Client: The target is the S1 motif domain of Helicobacter pylori ribonuclease R: LELLEKEFLGVVLEVKDWVVVGLKEFIGLKVLVKTNKVFKPLEKVRVTITHADLILGQVRGEITERIKEHVS

The starting binder is a nanobody: QVQLQESGGGLVQAGGSLRLSCAASGTISSNDPLGWYRQAPGKERELVAGIMSPDLLYYADSVKSRFTISRDNAKNTVYLQMNSLKPEDTAVYYCAAVDLGEDFLTYWGQGTQVTVSS

Here is the predicted structure of the unmutated complex.
Amino acid sequence: LELLEKEFLGVVLEVKDWVVVGLKEFIGLKVLVKTNKVFKPLEKVRVTITHADLILGQVRGEITERIKEHVS
Amino acid sequence: QVQLQESGGGLVQAGGSLRLSCAASGTISSNDPLGWYRQAPGKERELVAGIMSPDLLYYADSVKSRFTISRDNAKNTVYLQMNSLKPEDTAVYYCAAVDLGEDFLTYWGQGTQVTVSS
Repeated sequence: LELLEKEFLGVVLEVKDWVVVGLKEFIGLKVLVKTNKVFKPLEKVRVTITHADLILGQVRGEITERIKEHVS
Repeated sequence: QVQLQESGGGLVQAGGSLRLSCAASGTISSNDPLGWYRQAPGKERELVAGIMSPDLLYYADSVKSRFTISRDNAKNTVYLQMNSLKPEDTAVYYCAAVDLGEDFLTYWGQGTQVTVSS
């Protein structure tokens, strides 16, 4: 899928065995990321999608960047 | 744009309860994360409770079972019920929202002081 090669903006929703990222572009879509790096809930990140299984409803990816937010 | 206004802070004795409210104006969808941070003097701001998505709640370990976050969509208001308060809970509490649908920014309230005396 074309989605497998693009980077997306997201926010960390949950940090357990996997980091769960909610994407800006696809409301409601959650990307599962296996990583040994430490993230905080609500941290903004850039992710790539590495696997999408439409039958199982699973989307997996990698976090490629932490995004620093400027205070508005 | 989103505006957030906290209320309900104050002085309370240890063991007591407070309920914080956060009224939101502007366009906030049910998929936008909403939550409460706190910051004590000399410490970093930390997320204590959040409604991360319609079916996912977050609580920091330090407040689990004592704090309850909830939302009233009709009033566009988020609540933090704080029970069994400890002096360690003393902080300025901030409501925050992440606007996933539009500008991808985090919006903050002005903060409300909670002081728990021993």

Where does it sit, numbering sequentially rather than by an antibody scheme?

Consultant: It covers target strand residues L9 through E14, K30, L42 and K44, and loop residues K24, I27, K40, P41, I67 and E69. All structures and binding effects here are computed estimates, untested by experiment.

Client: Each change is to the binder, and each contact partner is on the target. V98 in CDR3 only grazes K44. How does V98Y alter recognition?

Consultant: Predicted recognition is about the same, so the starting design remains the current lead. Tyrosine packs against L42 and K44, but the added contact brings no clear gain.

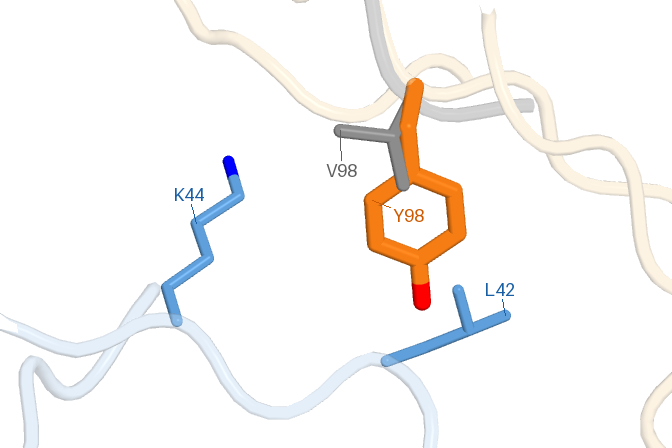
V98Y beside L42 and K44, with the old side chain gray, the new one orange and target residues blue. Dashes in these pictures mark polar contacts in a single prediction; some don't hold up in repeat predictions, and the text doesn't count them.

Client: Y58 in CDR2 rests on P41. Is Y58F favourable?

Consultant: It is predicted to be neutral and is not kept. Phenylalanine still rests on P41, suggesting the hydroxyl matters little.

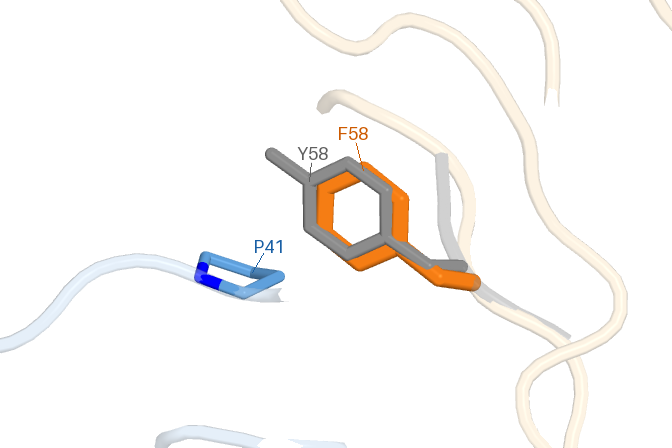
Y58F beside target P41.

Client: T106 in CDR3 hydrogen-bonds to K44 and E69, also holding E69 through its backbone. Does the T106H mutant bind more tightly than the current lead?

Consultant: No, it is predicted to bind far less tightly, with no reliable placement on the target. The larger ring probably cannot reproduce threonine's short-range hydrogen bonds.

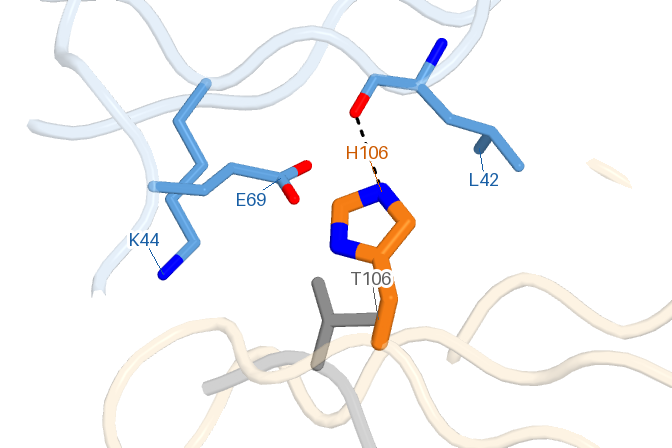
T106H beside target L42, K44 and E69.

Client: Back at V98, which brushes K44, what does V98I do to recognition?

Consultant: Predicted recognition improves, making this the current lead. I98 packs against V11, L42 and K44, while binder F104 gains contact with V11 and L100 loses it. A compact branched side chain apparently fills this greasy patch better than smaller valine or flat tyrosine.

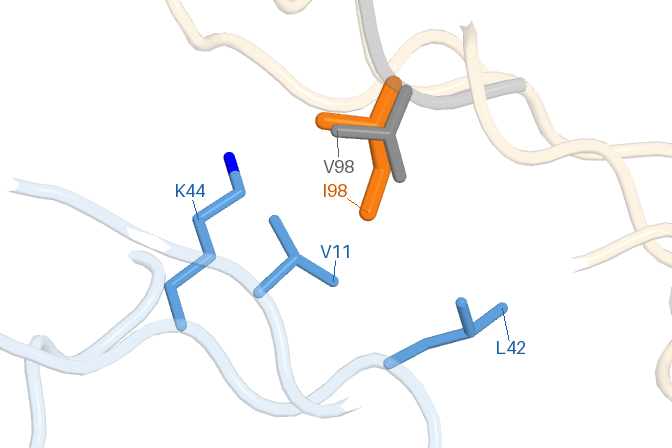
V98I beside target V11, L42 and K44.

Client: S53 in CDR2 skims K30, and L105 in CDR3 skims K44. Are S53I and L105P favourable together?

Consultant: Yes, the predictions favour them, and both join the current lead. I53 packs against L13 and I27, while P105 stays marginal. Binder P33 shifts from L42 to V11, L100 meets I27, and G101 replaces L100 and E102 in backbone hydrogen bonding to K24. Hydrophobic burial and a stiffer loop could both contribute.

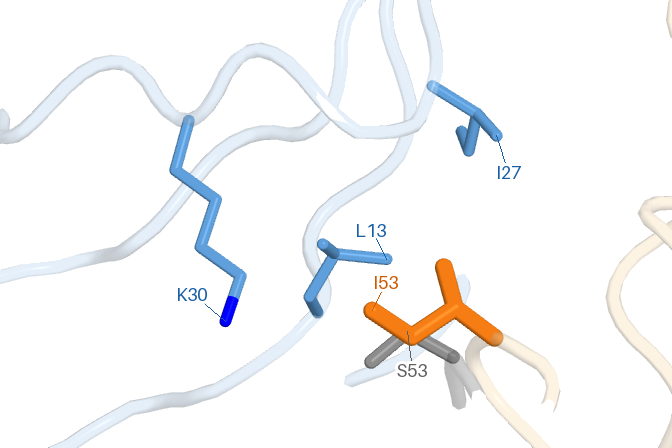
S53I beside target L13, I27 and K30.

Client: N31 in CDR1 touches I27, Y58 touches P41, and Y107 in CDR3 has no steady partner. Do N31S, Y58K and Y107L tighten binding?

Consultant: No, predicted binding is far weaker, with no dependable pose. Swapping the ring on P41 for a flexible charge may hurt, but the changes are not separated.

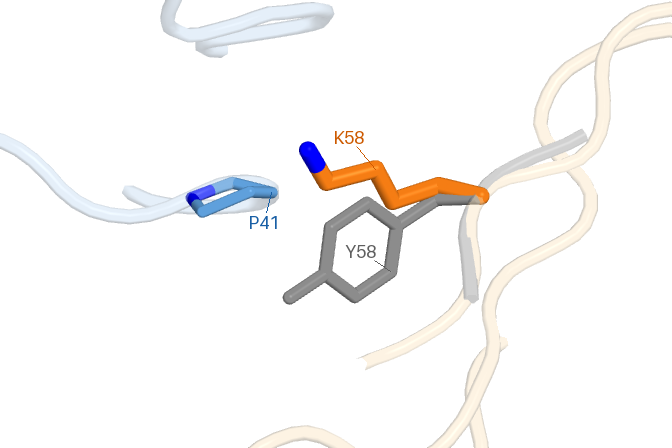
Y58K near target P41, overlaid on the earlier design's pose.

Client: L56 in CDR2 lies against E14. How does L56R affect recognition?

Consultant: Predicted recognition worsens. Arginine forms a salt bridge with E14 and packs against L13 and K30, but brings its positive charge close to that of K30. Repulsion may outweigh the bridge.

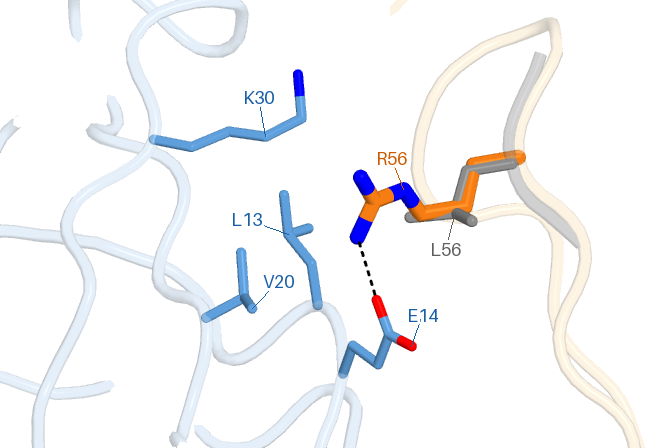
L56R beside target L13, E14, V20 and K30.

Client: N31 contacts I27, L34 in CDR1 grazes L42, and M52 in CDR2 covers L13, P41 and L42. Is combining N31F, L34V and M52P favourable?

Consultant: Yes, it is predicted to be, and all three enter the current lead. F31 has no steady partner, V34 still grazes L42, and P52 keeps L13 and L42 but leaves P41. These contacts do not explain the gain. Proline may steady CDR2, though no change can be credited alone.

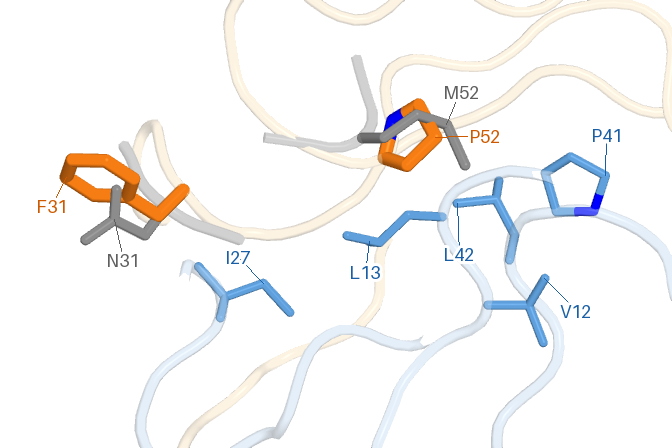
M52P and N31F near target V12, L13, I27, P41 and L42.

Client: V34 brushes L42, and L100 in CDR3 packs against I27. Does the mutant with V34Q and L100I bind more tightly?

Consultant: No, it is expected to bind far less tightly. Q34 remains marginal, I100 only skims K24 and I27, and binder I98 loses L42. Isoleucine's branching may shorten its reach, or polar glutamine may disturb the nanobody's packing.

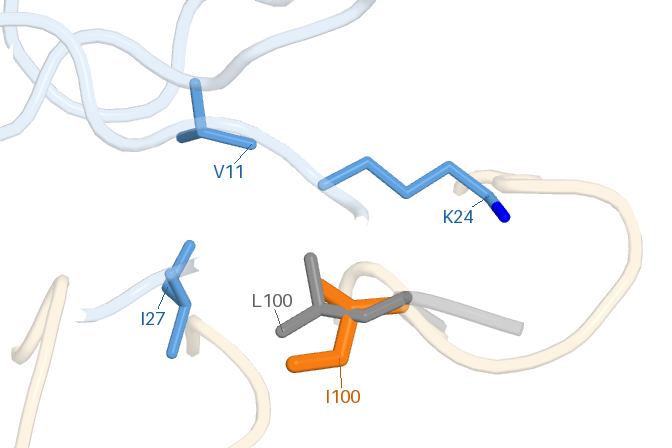
L100I beside target V11, K24 and I27.

Client: I53 sits on L13 and I27, and T106 hydrogen-bonds to K44 and E69. How do I53V and T106A alter recognition?

Consultant: Predicted recognition worsens greatly, and no convincing pose emerges. Valine offers less hydrophobic surface and alanine lacks the hydroxyl, so either could contribute.

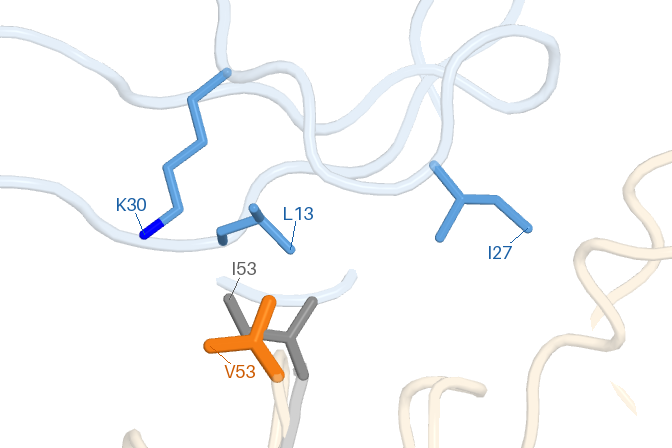
I53V beside target L13, I27 and K30.

Client: P52 touches L13 and L42. In CDR3, G101 hydrogen-bonds to K24, while F104 covers L9, G10, V11, K24 and K44, with a backbone bond to K44. Are P52Y, G101A and F104V favourable?

Consultant: No, the set is predicted to be very unfavourable, leaving the placement uncertain. Valine probably cannot span the ring's footprint, although bulk at 52 or lost glycine flexibility could also matter.

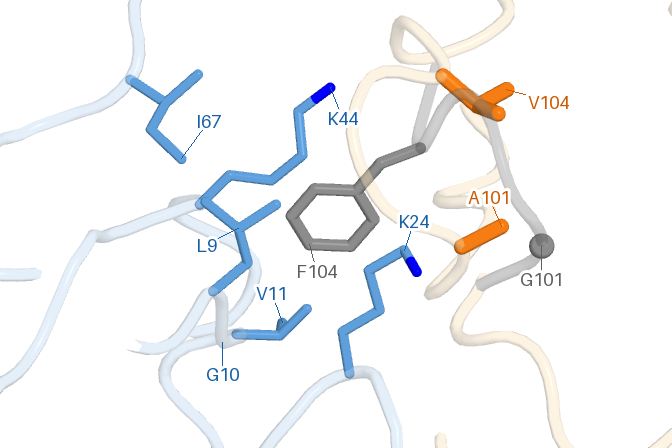
F104V and G101A near target L9, G10, V11, K24, K44 and I67, overlaid on the earlier design's pose.

Client: P33 in CDR1 meets V11, P52 meets L13 and L42, and T106 bonds to K44 and E69. Do P33M, P52E and T106I give tighter binding?

Consultant: No, modelled binding is far weaker, without a trustworthy pose. Putting a charge against leucines and removing the threonine hydroxyl are plausible costs, as is loosening CDR1.

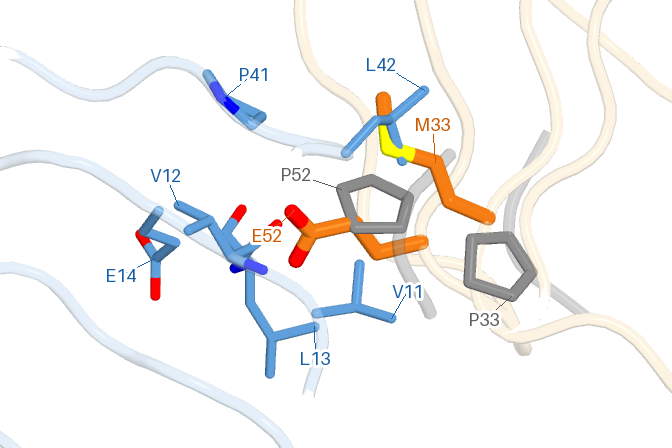
P52E and P33M near target V11 through E14, P41 and L42, overlaid on the earlier design's pose.

Client: I53 contacts L13 and I27, and I98 contacts V11, L42 and K44. What happens to recognition with I53V and I98Q?

Consultant: It worsens sharply in the prediction, and the binder finds no reliable position. A polar amide probably suits the V11 and L42 patch poorly, but I53V may share the blame.

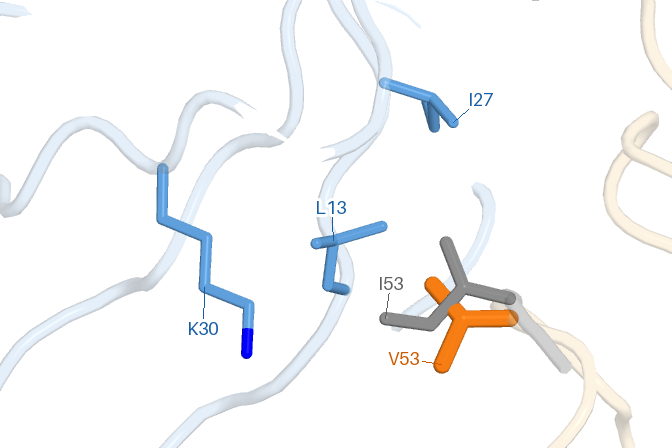
I53V near target L13, I27 and K30, overlaid on the earlier design's pose.

Client: V34 skims L42, Y58 rests on P41, and I98 sits against V11, L42 and K44. Are V34I, Y58F and I98D favourable?

Consultant: No, they are predicted to be strongly unfavourable, with no credible pose. Y58F alone looks neutral in the starting design, so I suspect aspartate, which is costly to bury even near K44. V34I cannot be excluded.

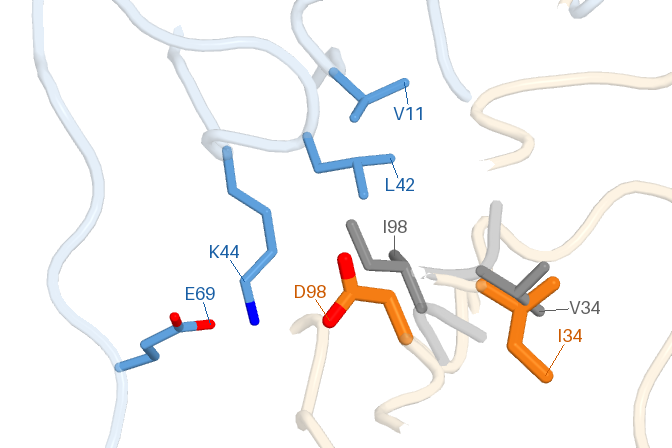
I98D and V34I near target V11, L42, K44 and E69.

Client: Y58 packs against P41, and P105 brushes K44 and E69. Does the mutant with Y58L and P105L bind more tightly?

Consultant: No, far less tightly by prediction. L58 keeps P41 and L105 packs against E69, but binder I98 loses L42 and G101 loses its bond to K24. Proline may help hold CDR3 in shape, and leucine may be a poor substitute for the ring at 58.

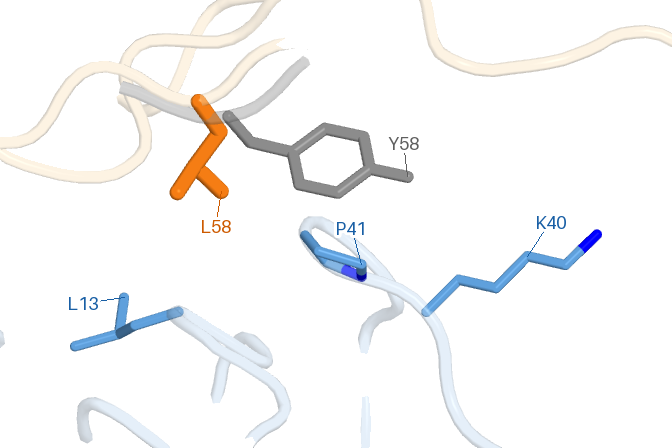
Y58L beside target L13, K40 and P41.

Client: P52 lies on L13 and L42. How does P52L alone alter recognition?

Consultant: Predicted recognition worsens. Leucine adds P41, but binder P33 moves from V11 to L42 and L56 loses L13. The larger, less constrained residue seems to unsettle its neighbours.

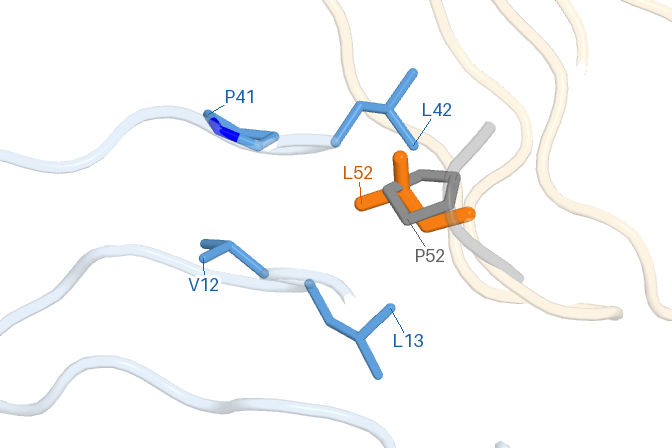
P52L beside target V12, L13, P41 and L42.

Client: L56 touches L13 and E14, and L100 touches I27. Are L56H and L100H favourable?

Consultant: No, the pair is predicted to be very unfavourable. H56 keeps only E14, and H100 stays on I27. Binder P33 gains L42, while G101 loses its bond to K24. Polar rings probably suit these hydrophobic partners less well than leucines do.

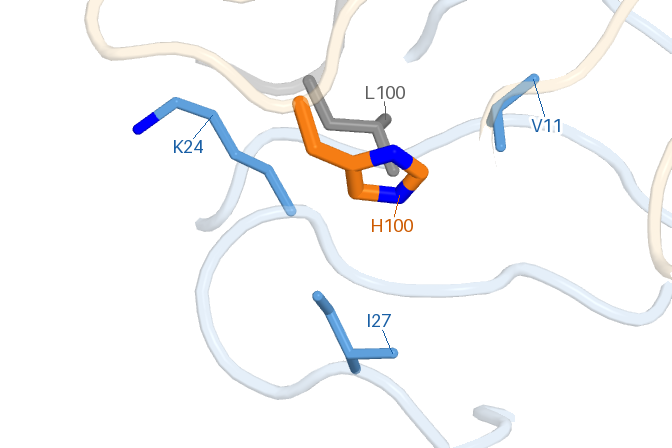
L100H beside target V11, K24 and I27.

Client: G35 in CDR1 grazes L42, and P52 contacts L13 and L42. Do G35S and P52F tighten binding?

Consultant: No, predicted binding is weaker. S35 stays marginal and F52 adds P41, but binder P33 loses V11 and I98 loses K44. The resemblance to P52L suggests crowding at 52, though serine may contribute.

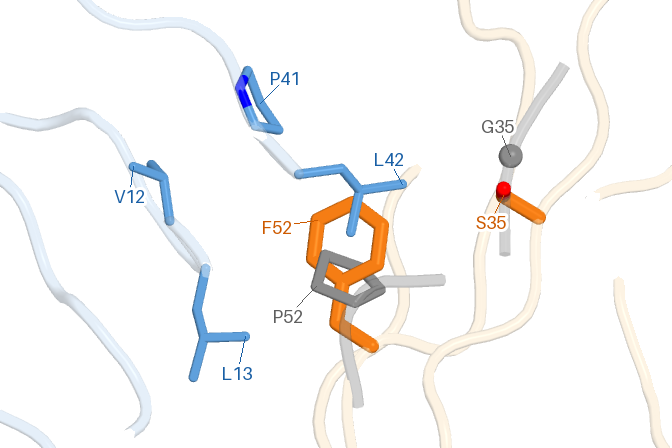
P52F and G35S near target V12, L13, P41 and L42.

Client: F104 spans L9, G10, V11, K24 and K44, with a backbone bond to K44. What does F104L do to recognition?

Consultant: Predicted recognition worsens. Leucine keeps the same partners and backbone bond, but binder G101 loses its bond to K24. The broad ring probably fills this surface better and supports the loop.

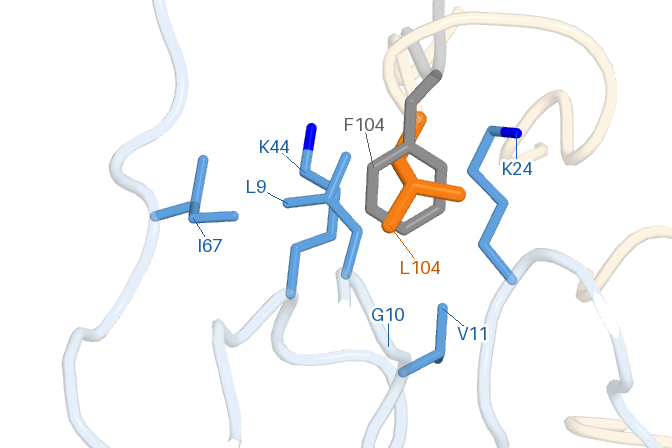
F104L beside target L9, G10, V11, K24, K44 and I67.

Client: Which design is best overall?

Consultant: The current lead, carrying N31F, L34V, M52P, S53I, V98I and L105P, has a confidently modelled interface and is predicted to bind far better than the start. Its sequence is: QVQLQESGGGLVQAGGSLRLSCAASGTISSFDPVGWYRQAPGKERELVAGIPIPDLLYYADSVKSRFTISRDNAKNTVYLQMNSLKPEDTAVYYCAAIDLGEDFPTYWGQGTQVTVSS

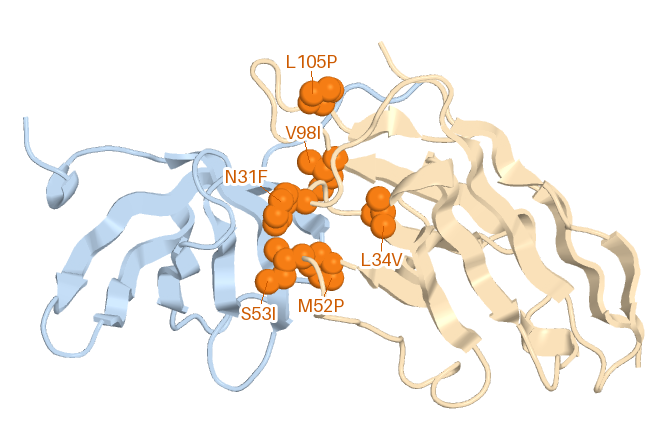
The final complex, with the target pale blue, the binder pale orange and side chains that differ from the start as orange spheres.

Client: What does this target want from a binder?

Consultant: The predictions favour well-fitted hydrophobic side chains over target V11, L13, I27 and L42, bordered by hydrogen bonds. Single changes give the clearest evidence: isoleucine at binder 98, phenylalanine at 104, proline rather than leucine at 52, leucine rather than arginine at 56, and threonine at 106 to bond with target K44 and E69.

With less certainty, since the evidence comes from combined changes, they favour binder I53 and L100 against target I27, P33 against V11, an aromatic ring at 58 against P41, and G101 and P105 shaping the loop that meets K24. Framework Y37 and L47 also touch target L42 and P41, respectively, but are never varied.

The predictions argue against bulk at 52 or 106, positive charge near target K30, and probably polar side chains on the hydrophobic patch. An added contact is no assurance of better predicted binding, especially when neighbouring residues lose theirs.